Student: A tyrosine juts from a strand of the betaproteobacterial chaperone NapD, where two helices of a 67-residue minibinder meet it. What does this site want from a binder?

The target sequence: MNISGVVVRCRPDQSCHVQTALAAMEGVEVHAASEDGHLVVTIDREGSRDAADTYVALHDIDSVLSVSLVYAYDDAGDDIPGLFNKETQS

The starting binder: SRMEAVELLWELLAYVAAHAKLRERGASRGPLRNPRNKALETIRRIEATGGLGPEEIRMKNDGRRAV

Co-folded model of the target and the binder:
């Protein structure tokens, strides 16, 4: 299994449409959303390739301004490198 | 700064969400420890910025909604 924690920023007036697009993607779940356009998202896919393809596809959603991979776990290894994860260097 | 603290707040919520998802999938204590420790570290970083006040904490709670 591959589970990632992601912060998506979108245009604030498009949050509902972005949430709908995210919910339609396989293994993607929205956990929190704010009026200023922050979205907390998880990607739960079977393999690392599908998880990576899903992560890339988030960038293609209309009105998405940024996508930040905060944490990733793959049961083929202990941890996967994240943008802010210092422990992935060992 | 306030912007740095706000971004760390959203990172914190992402760690919490990942931890909850791992627990839902039946992960043992080992895999669960990493996102928990990252969340605690992120809280310390937010405190170190001096950028969060009661208003920022309230916004986090509204955005997170109970899991």

Tutor: That is the target's Tyr71, on a sheet with hydrophobic residues such as Ile3, Val7, Val40 and Val70, and the acids Glu29 and Asp44 nearby. Every structure and binding effect here is inferred by computation, not observed. Each candidate edits the incumbent, the best binder so far.

Student: Begin with E11L/Y15F/P35G. Binder Glu11 touches target Val70, Pro35 touches Tyr71, and Tyr15 touches both. What does this do to binding?

Tutor: It is predicted to impair binding. No reliable pose emerges, so contacts cannot tell us which edit is responsible.

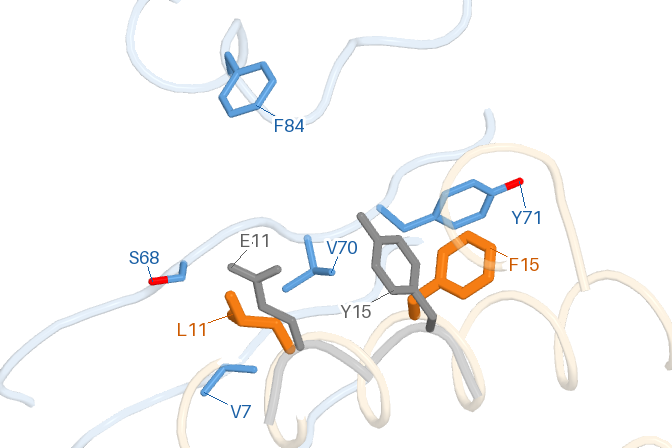
E11L and Y15F near target Val70 and Tyr71, with old side chains gray, new ones orange and target residues blue. Only one of the repeated predictions is pictured each time, with dashes for its possible hydrogen bonds; only those that persist from model to model count as bonds in the text.

Student: What is the expected effect of Y15F/A17T/K38F? Besides Tyr15, it changes Ala17, which rests on target His31, and Lys38, which has no lasting contact.

Tutor: Binding is expected to stay about the same, so the start remains the incumbent. The binder shifts: Thr17 adds target Val40 and Phe38 grazes Val70, while Phe15 loses Val70 and Pro35 leaves Tyr71. The gains and losses may cancel.

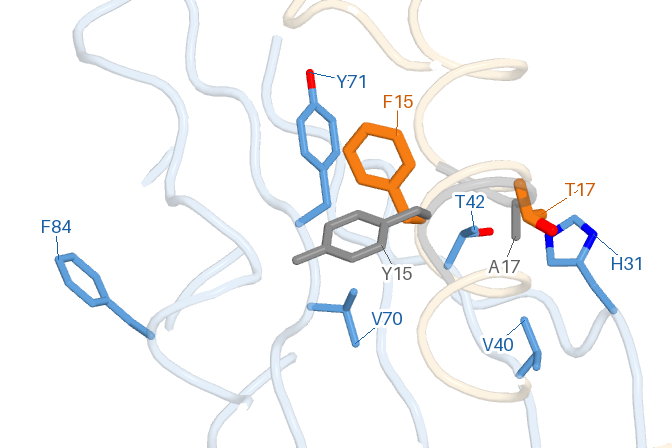
Y15F and A17T with target His31, Val40, Val70 and Tyr71.

Student: Binder Ala14 lies on target Gly5 and Val70, Leu22 meets Met1, Ile3 and Tyr73, and Gly63 has no steady partner. After A14N/L22V/G63F, does it bind more or less avidly?

Tutor: Far less avidly, the prediction suggests, with no dependable pose. Asparagine may be too large and polar where the helix approaches the sheet closely, though the edits cannot be separated.

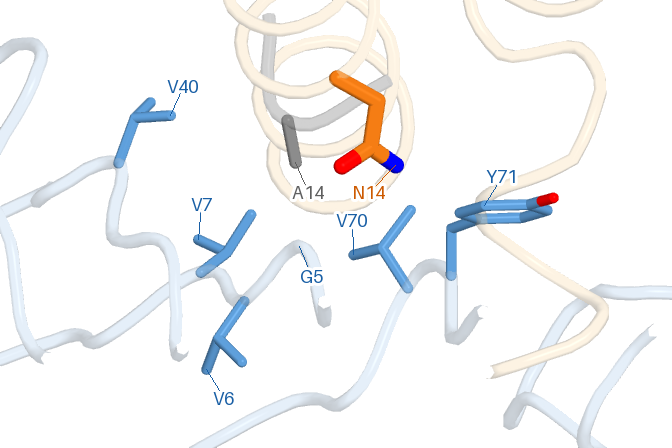
A14N laid onto the incumbent's pose, near target Gly5, Val40 and Val70.

Student: Explain what E11M/L22Y does. It changes the glutamate on target Val70 and the leuciney contact with Met1, Ile3 and Tyr73.

Tutor: It weakens modelled binding and leaves the binder's placement uncertain. Tyrosine could crowd the space leucine fills, but the methionine may also contribute.

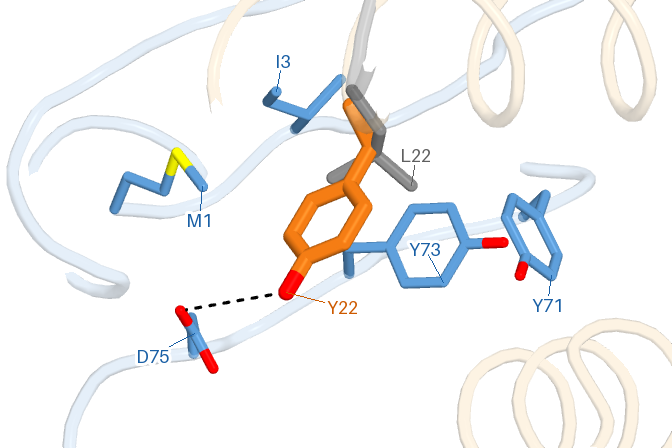
L22Y beside target Met1, Ile3 and Tyr73.

Student: What should I expect from L13M/A14S/A18L? Binder Leu13 contacts target Val40, Ala14 faces Gly5 and Val70, and Ala18 meets Tyr71.

Tutor: Expect greatly diminished binding. With no trustworthy pose, I can only infer that enlarging both alanines may hold the helix off the sheet.

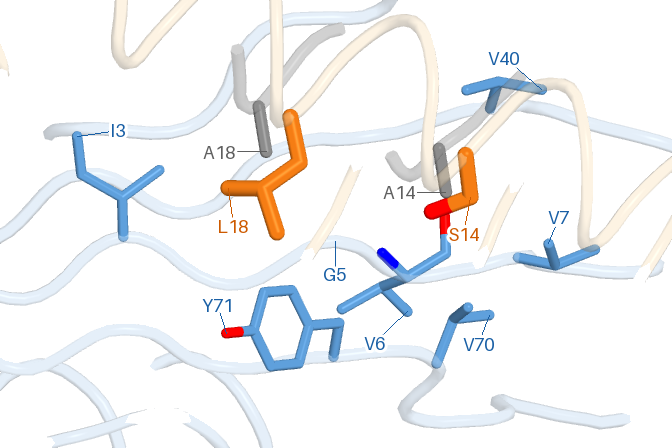
A14S and A18L with target Gly5, Val70 and Tyr71.

Student: Binder Arg25 lies along target Met1 and Ile3 and forms a salt bridge with Asp44. Is binding tighter or looser after E11S/R25M, which also alters the Val70 contact?

Tutor: Much looser in the prediction, and no clear arrangement appears. Methionine cannot pair with an acid, which plausibly accounts for some of the loss.

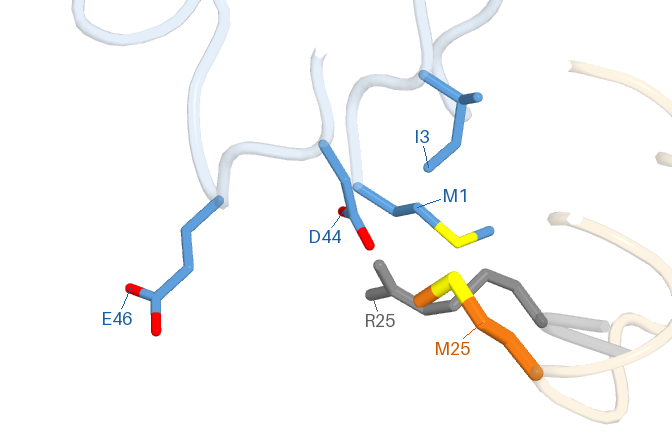
R25M near target Met1, Ile3 and Asp44.

Student: What does K21R/P35F/K38S do? Binder Lys21 pairs with target Glu29 and touches Ile3 and Asp44, Pro35 sits on Tyr71, and Lys38 lacks a steady partner.

Tutor: It impairs computed binding, without a settled pose. Arginine keeps the charge, so its broader tip or the edits in the second helix may be the difficulty.

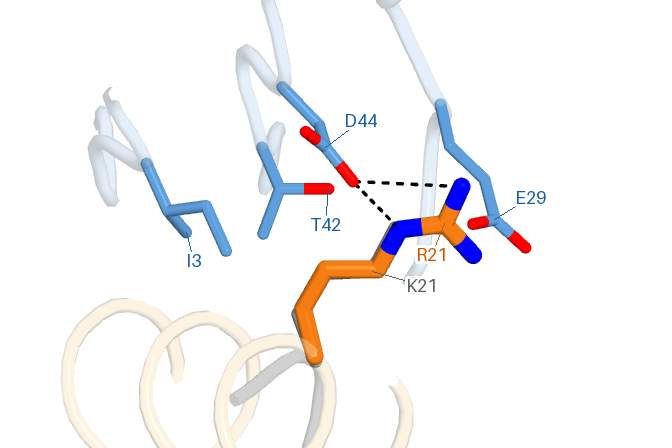
K21R among target Ile3, Glu29 and Asp44.

Student: And the expected effect of E7W/K21R? The same lysine changes, along with Glu7, which hydrogen-bonds to target His38.

Tutor: It is expected to diminish binding, and the pose is again unresolved. Arg21 is common to both setbacks but never appears alone, and replacing the glutamate could matter too.

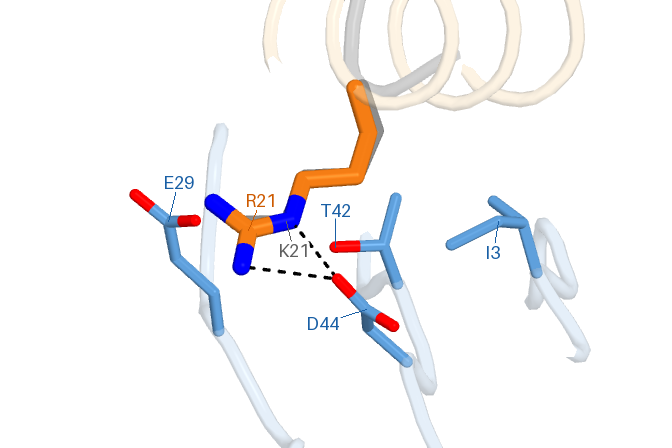
K21R with target Glu29, Thr42 and Asp44.

Student: Binder Trp10 covers target Val7, Ser34, His38 and Val40, while binder Gly50 and Glu56 make no lasting contact. Is binding more or less avid after W10L/G50P/E56D?

Tutor: Far less avid, by the prediction. There is no reliable structure to explain it, and no single edit can be blamed.

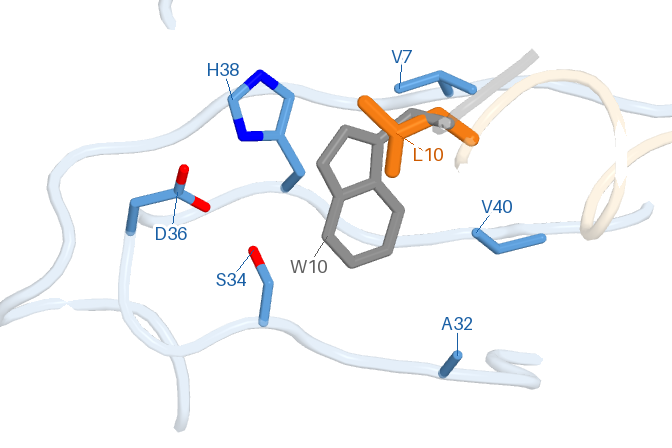
W10L near target Val7, Ser34, His38 and Val40.

Student: Explain L13V/A14G/N34E. Binder Leu13 touches target Val40, Ala14 touches Gly5 and Val70, and Asn34 rests on Tyr71 and hydrogen-bonds to Glu87.

Tutor: It severely impairs predicted binding, leaving no convincing pose. One possibility is that the new Glu34 repels target Glu87, where a neutral amide could donate a hydrogen bond.

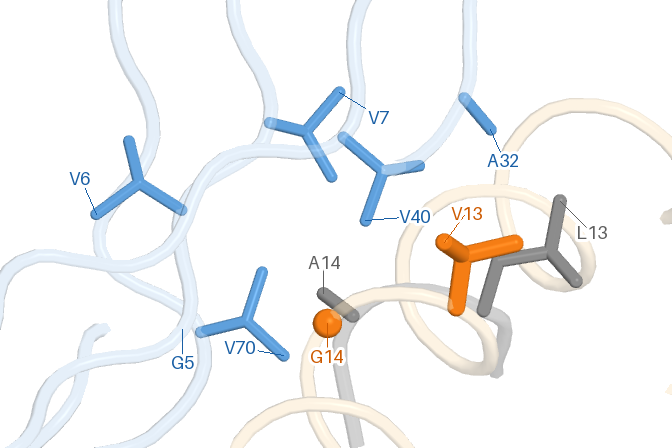
A14G and L13V laid onto the incumbent's pose, near target Gly5, Val40 and Val70.

Student: What is expected of E11Q/P31V/G50P? Binder Glu11 contacts target Val70, Pro31 contacts Tyr73, and Gly50 sits in a loop without a steady partner.

Tutor: It is expected to enhance binding greatly, and it becomes the incumbent. Gln11 and Val31 keep the same partners and Pro50 gains none, so contacts do not explain the gain. Removing a charge beside hydrophobic Val70 on the target might help, although the earlier candidates with a neutral residue there fare worse.

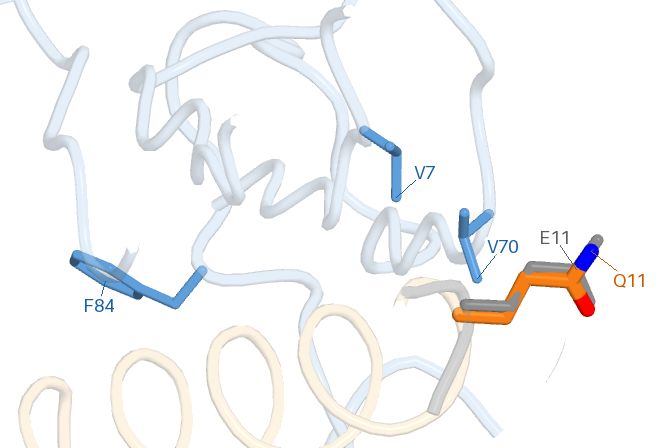
E11Q beside target Val7, Val70 and Phe84.

Student: With those carried forward, does W10L/G53T bind more or less avidly? Binder Trp10 spans target Val7, Ser34, His38 and Val40, and loop residue Gly53 has no regular contact.

Tutor: Far more avidly, the model suggests, making this the incumbent. Yet Leu10 keeps only target Val7 and His38, and binder Glu7 loses its hydrogen bond, so the contacts offer no explanation. W10L has now appeared in both a large loss and a large gain, which suggests that its context matters.

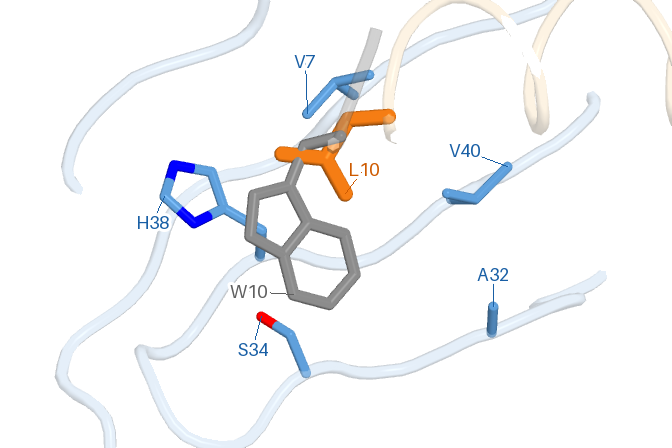
W10L with target Val7, His38 and Val40.

Student: What does Y15H/A18L/K38L do? Binder Tyr15 lies against target Val70 and Tyr71, Ala18 meets Tyr71, and Lys38 now just brushes Gln89.

Tutor: It sharply impairs modelled binding, and the binder cannot be placed with confidence. Leu18 again accompanies a large loss, perhaps by crowding target Tyr71. Histidine at 15 would also offer less hydrophobic surface.

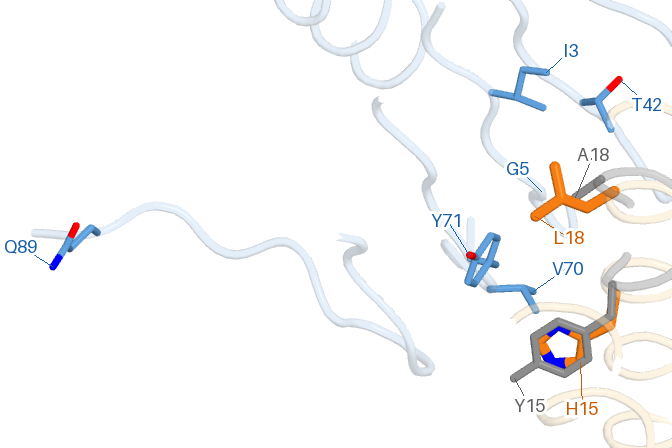
A18L and Y15H near target Val70, Tyr71 and Gln89.

Student: What is the expected effect of L10W/A14G/L22I? Binder Leu10 touches target Val7 and His38, Ala14 touches Gly5 and Val70, and Leu22 touches Met1, Ile3 and Tyr73.

Tutor: It is expected to enhance binding, and all three edits pass into the incumbent. Trp10 spreads over target Val7, Ala32, Ala33, Ser34, His38, Leu39 and Val40. Gly14 only skims Gly5, Val40 and Val70, and Ile22 trades Met1 for Tyr71. Glycine may let the helix settle so that the broad indole ring fits better, though A14G also occurs in an earlier losing combination.

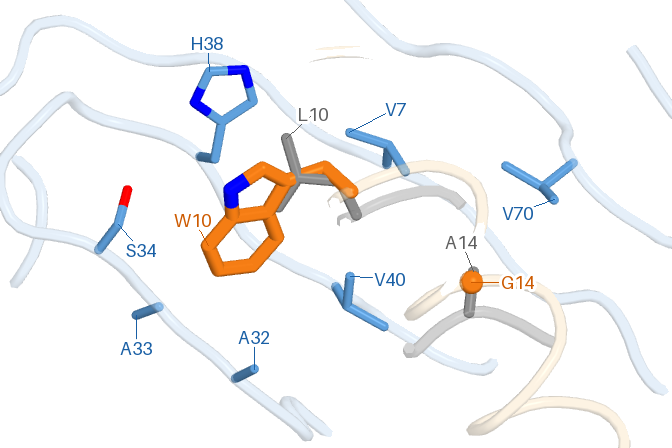
L10W and A14G with target Val7, Ala32, His38, Val40 and Val70.

Student: Now binder Gln11 hydrogen-bonds to the backbone of target Ser90, Ile22 meets Ile3, Tyr71 and Tyr73, and Lys38 leans on Gln89. Is binding more or less avid after Q11E/I22L/K38E?

Tutor: Far less avid, as computed. In a shifted pose, Glu11 touches target Val70 in place of the Ser90 bond, Leu22 misses Tyr71, and Glu38 has no stable partner. Binder Trp10 also loses Ala32, Ala33 and Leu39. I suspect the added negative charges, partly because a carboxylate cannot donate a hydrogen bond as an amide can.

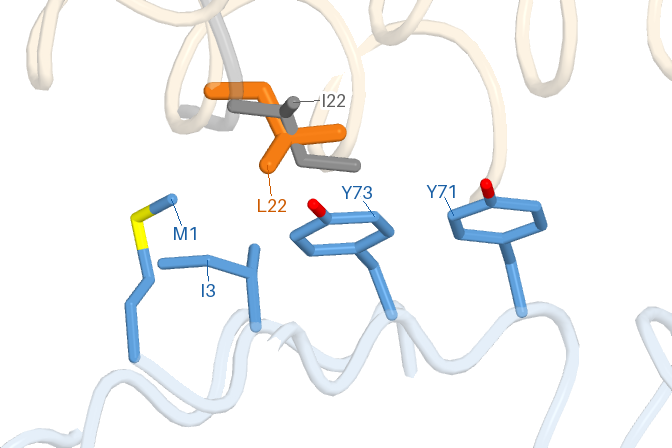
I22L among target Ile3, Tyr71 and Tyr73.

Student: Explain A18Y/R25L/N34R. Binder Ala18 touches target Tyr71, Asn34 hydrogen-bonds to it, and Arg25 pairs with Asp44 alongside Met1 and Ile3.

Tutor: It is predicted to impair binding badly. Tyr18 reaches target Ile3, Ser4, Gly5 and Tyr71, while Leu25 keeps Met1 and Ile3 but loses the salt bridge. Binder Arg34 and Lys21 gain bridges to Asp79 and Asp44, respectively. However, the binder moves, Trp10 leaves target Val7, and Ile22 leaves both tyrosines. Bulk at 18 may buy new contacts at the cost of the overall fit.

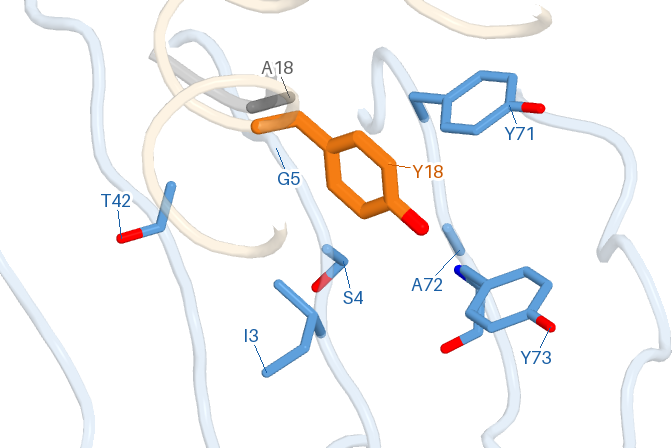
A18Y near target Ile3, Ser4, Gly5 and Tyr71.

Student: What should I expect of A17S/R25E/V31F? Binder Ala17 rests on target His31, Arg25 bridges to Asp44, and Val31 touches Tyr73.

Tutor: Binding is expected to fall steeply, with no credible pose. Glu25 would put an acid beside target Asp44, so repulsion is a likely contributor.

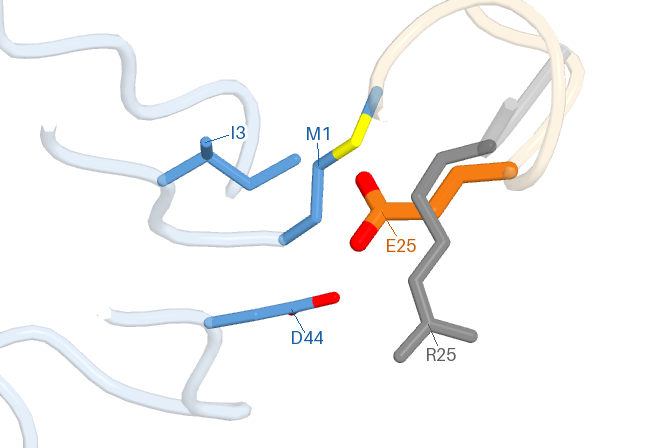
R25E laid onto the incumbent's pose, near target Met1, Ile3 and Asp44.

Student: Does I22L/R25K bind more or less avidly? Binder Ile22 contacts target Ile3, Tyr71 and Tyr73, and Arg25 contacts Met1, Ile3 and Asp44.

Tutor: Apparently neither: predicted binding is about unchanged, and the incumbent stays. Leu22 loses target Tyr71, while Lys25 loses Ile3 but keeps Met1 and the Asp44 bridge. Binder Lys38 gains a hydrogen bond to Gln89, and binder Glu24 nears the like-charged Glu29. Keeping a positive charge at 25 probably matters more than which residue supplies it.

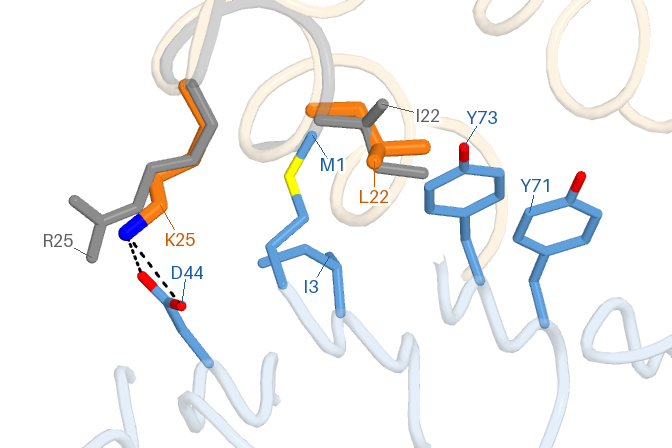
R25K and I22L with target Met1, Ile3, Asp44 and Tyr73.

Student: Which design is best overall?

Tutor: The one carrying E11Q/A14G/L22I/P31V/G50P/G53T, which has a confidently modelled interface and is predicted to bind far better than the start.

Its sequence: SRMEAVELLWQLLGYVAAHAKIRERGASRGVLRNPRNKALETIRRIEATPGLTPEEIRMKNDGRRAV

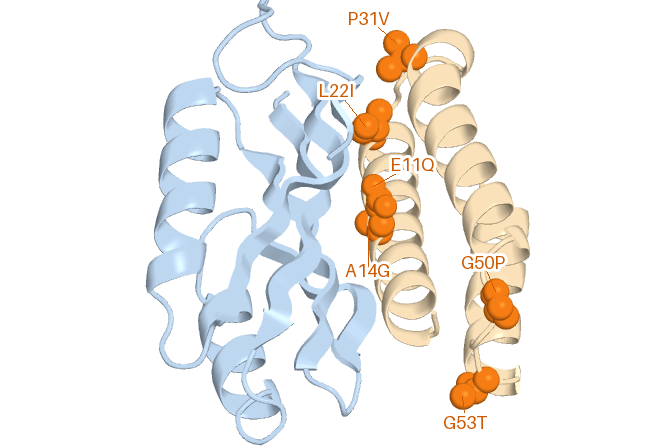
The whole final complex, with the target pale blue, the binder pale orange and side chains that differ from the start as orange spheres.

Student: So what does NapD want from a binder?

Tutor: The predictions favor a helix lying close along the sheet, with glycine or alanine at binder position 14 and alanine at 18. Position 10 suits a hydrophobic side chain over target Val7 and His38, with tryptophan covering more but leucine also serving. Isoleucine or leucine at 22 meets target Ile3 and Tyr73. Binder Lys21 and a positive residue at 25 match target Glu29 and Asp44, and glutamine at 11 reaches the Ser90 backbone. Binder Tyr15, Asn34 and Pro35 surround target Tyr71, with Val31 on Tyr73.

The predictions disfavor larger side chains at 14 and 18, losing the positive charge at 25, and acids at 11, 34 or 38. Because the edits always come in groups, each of these preferences remains an inference.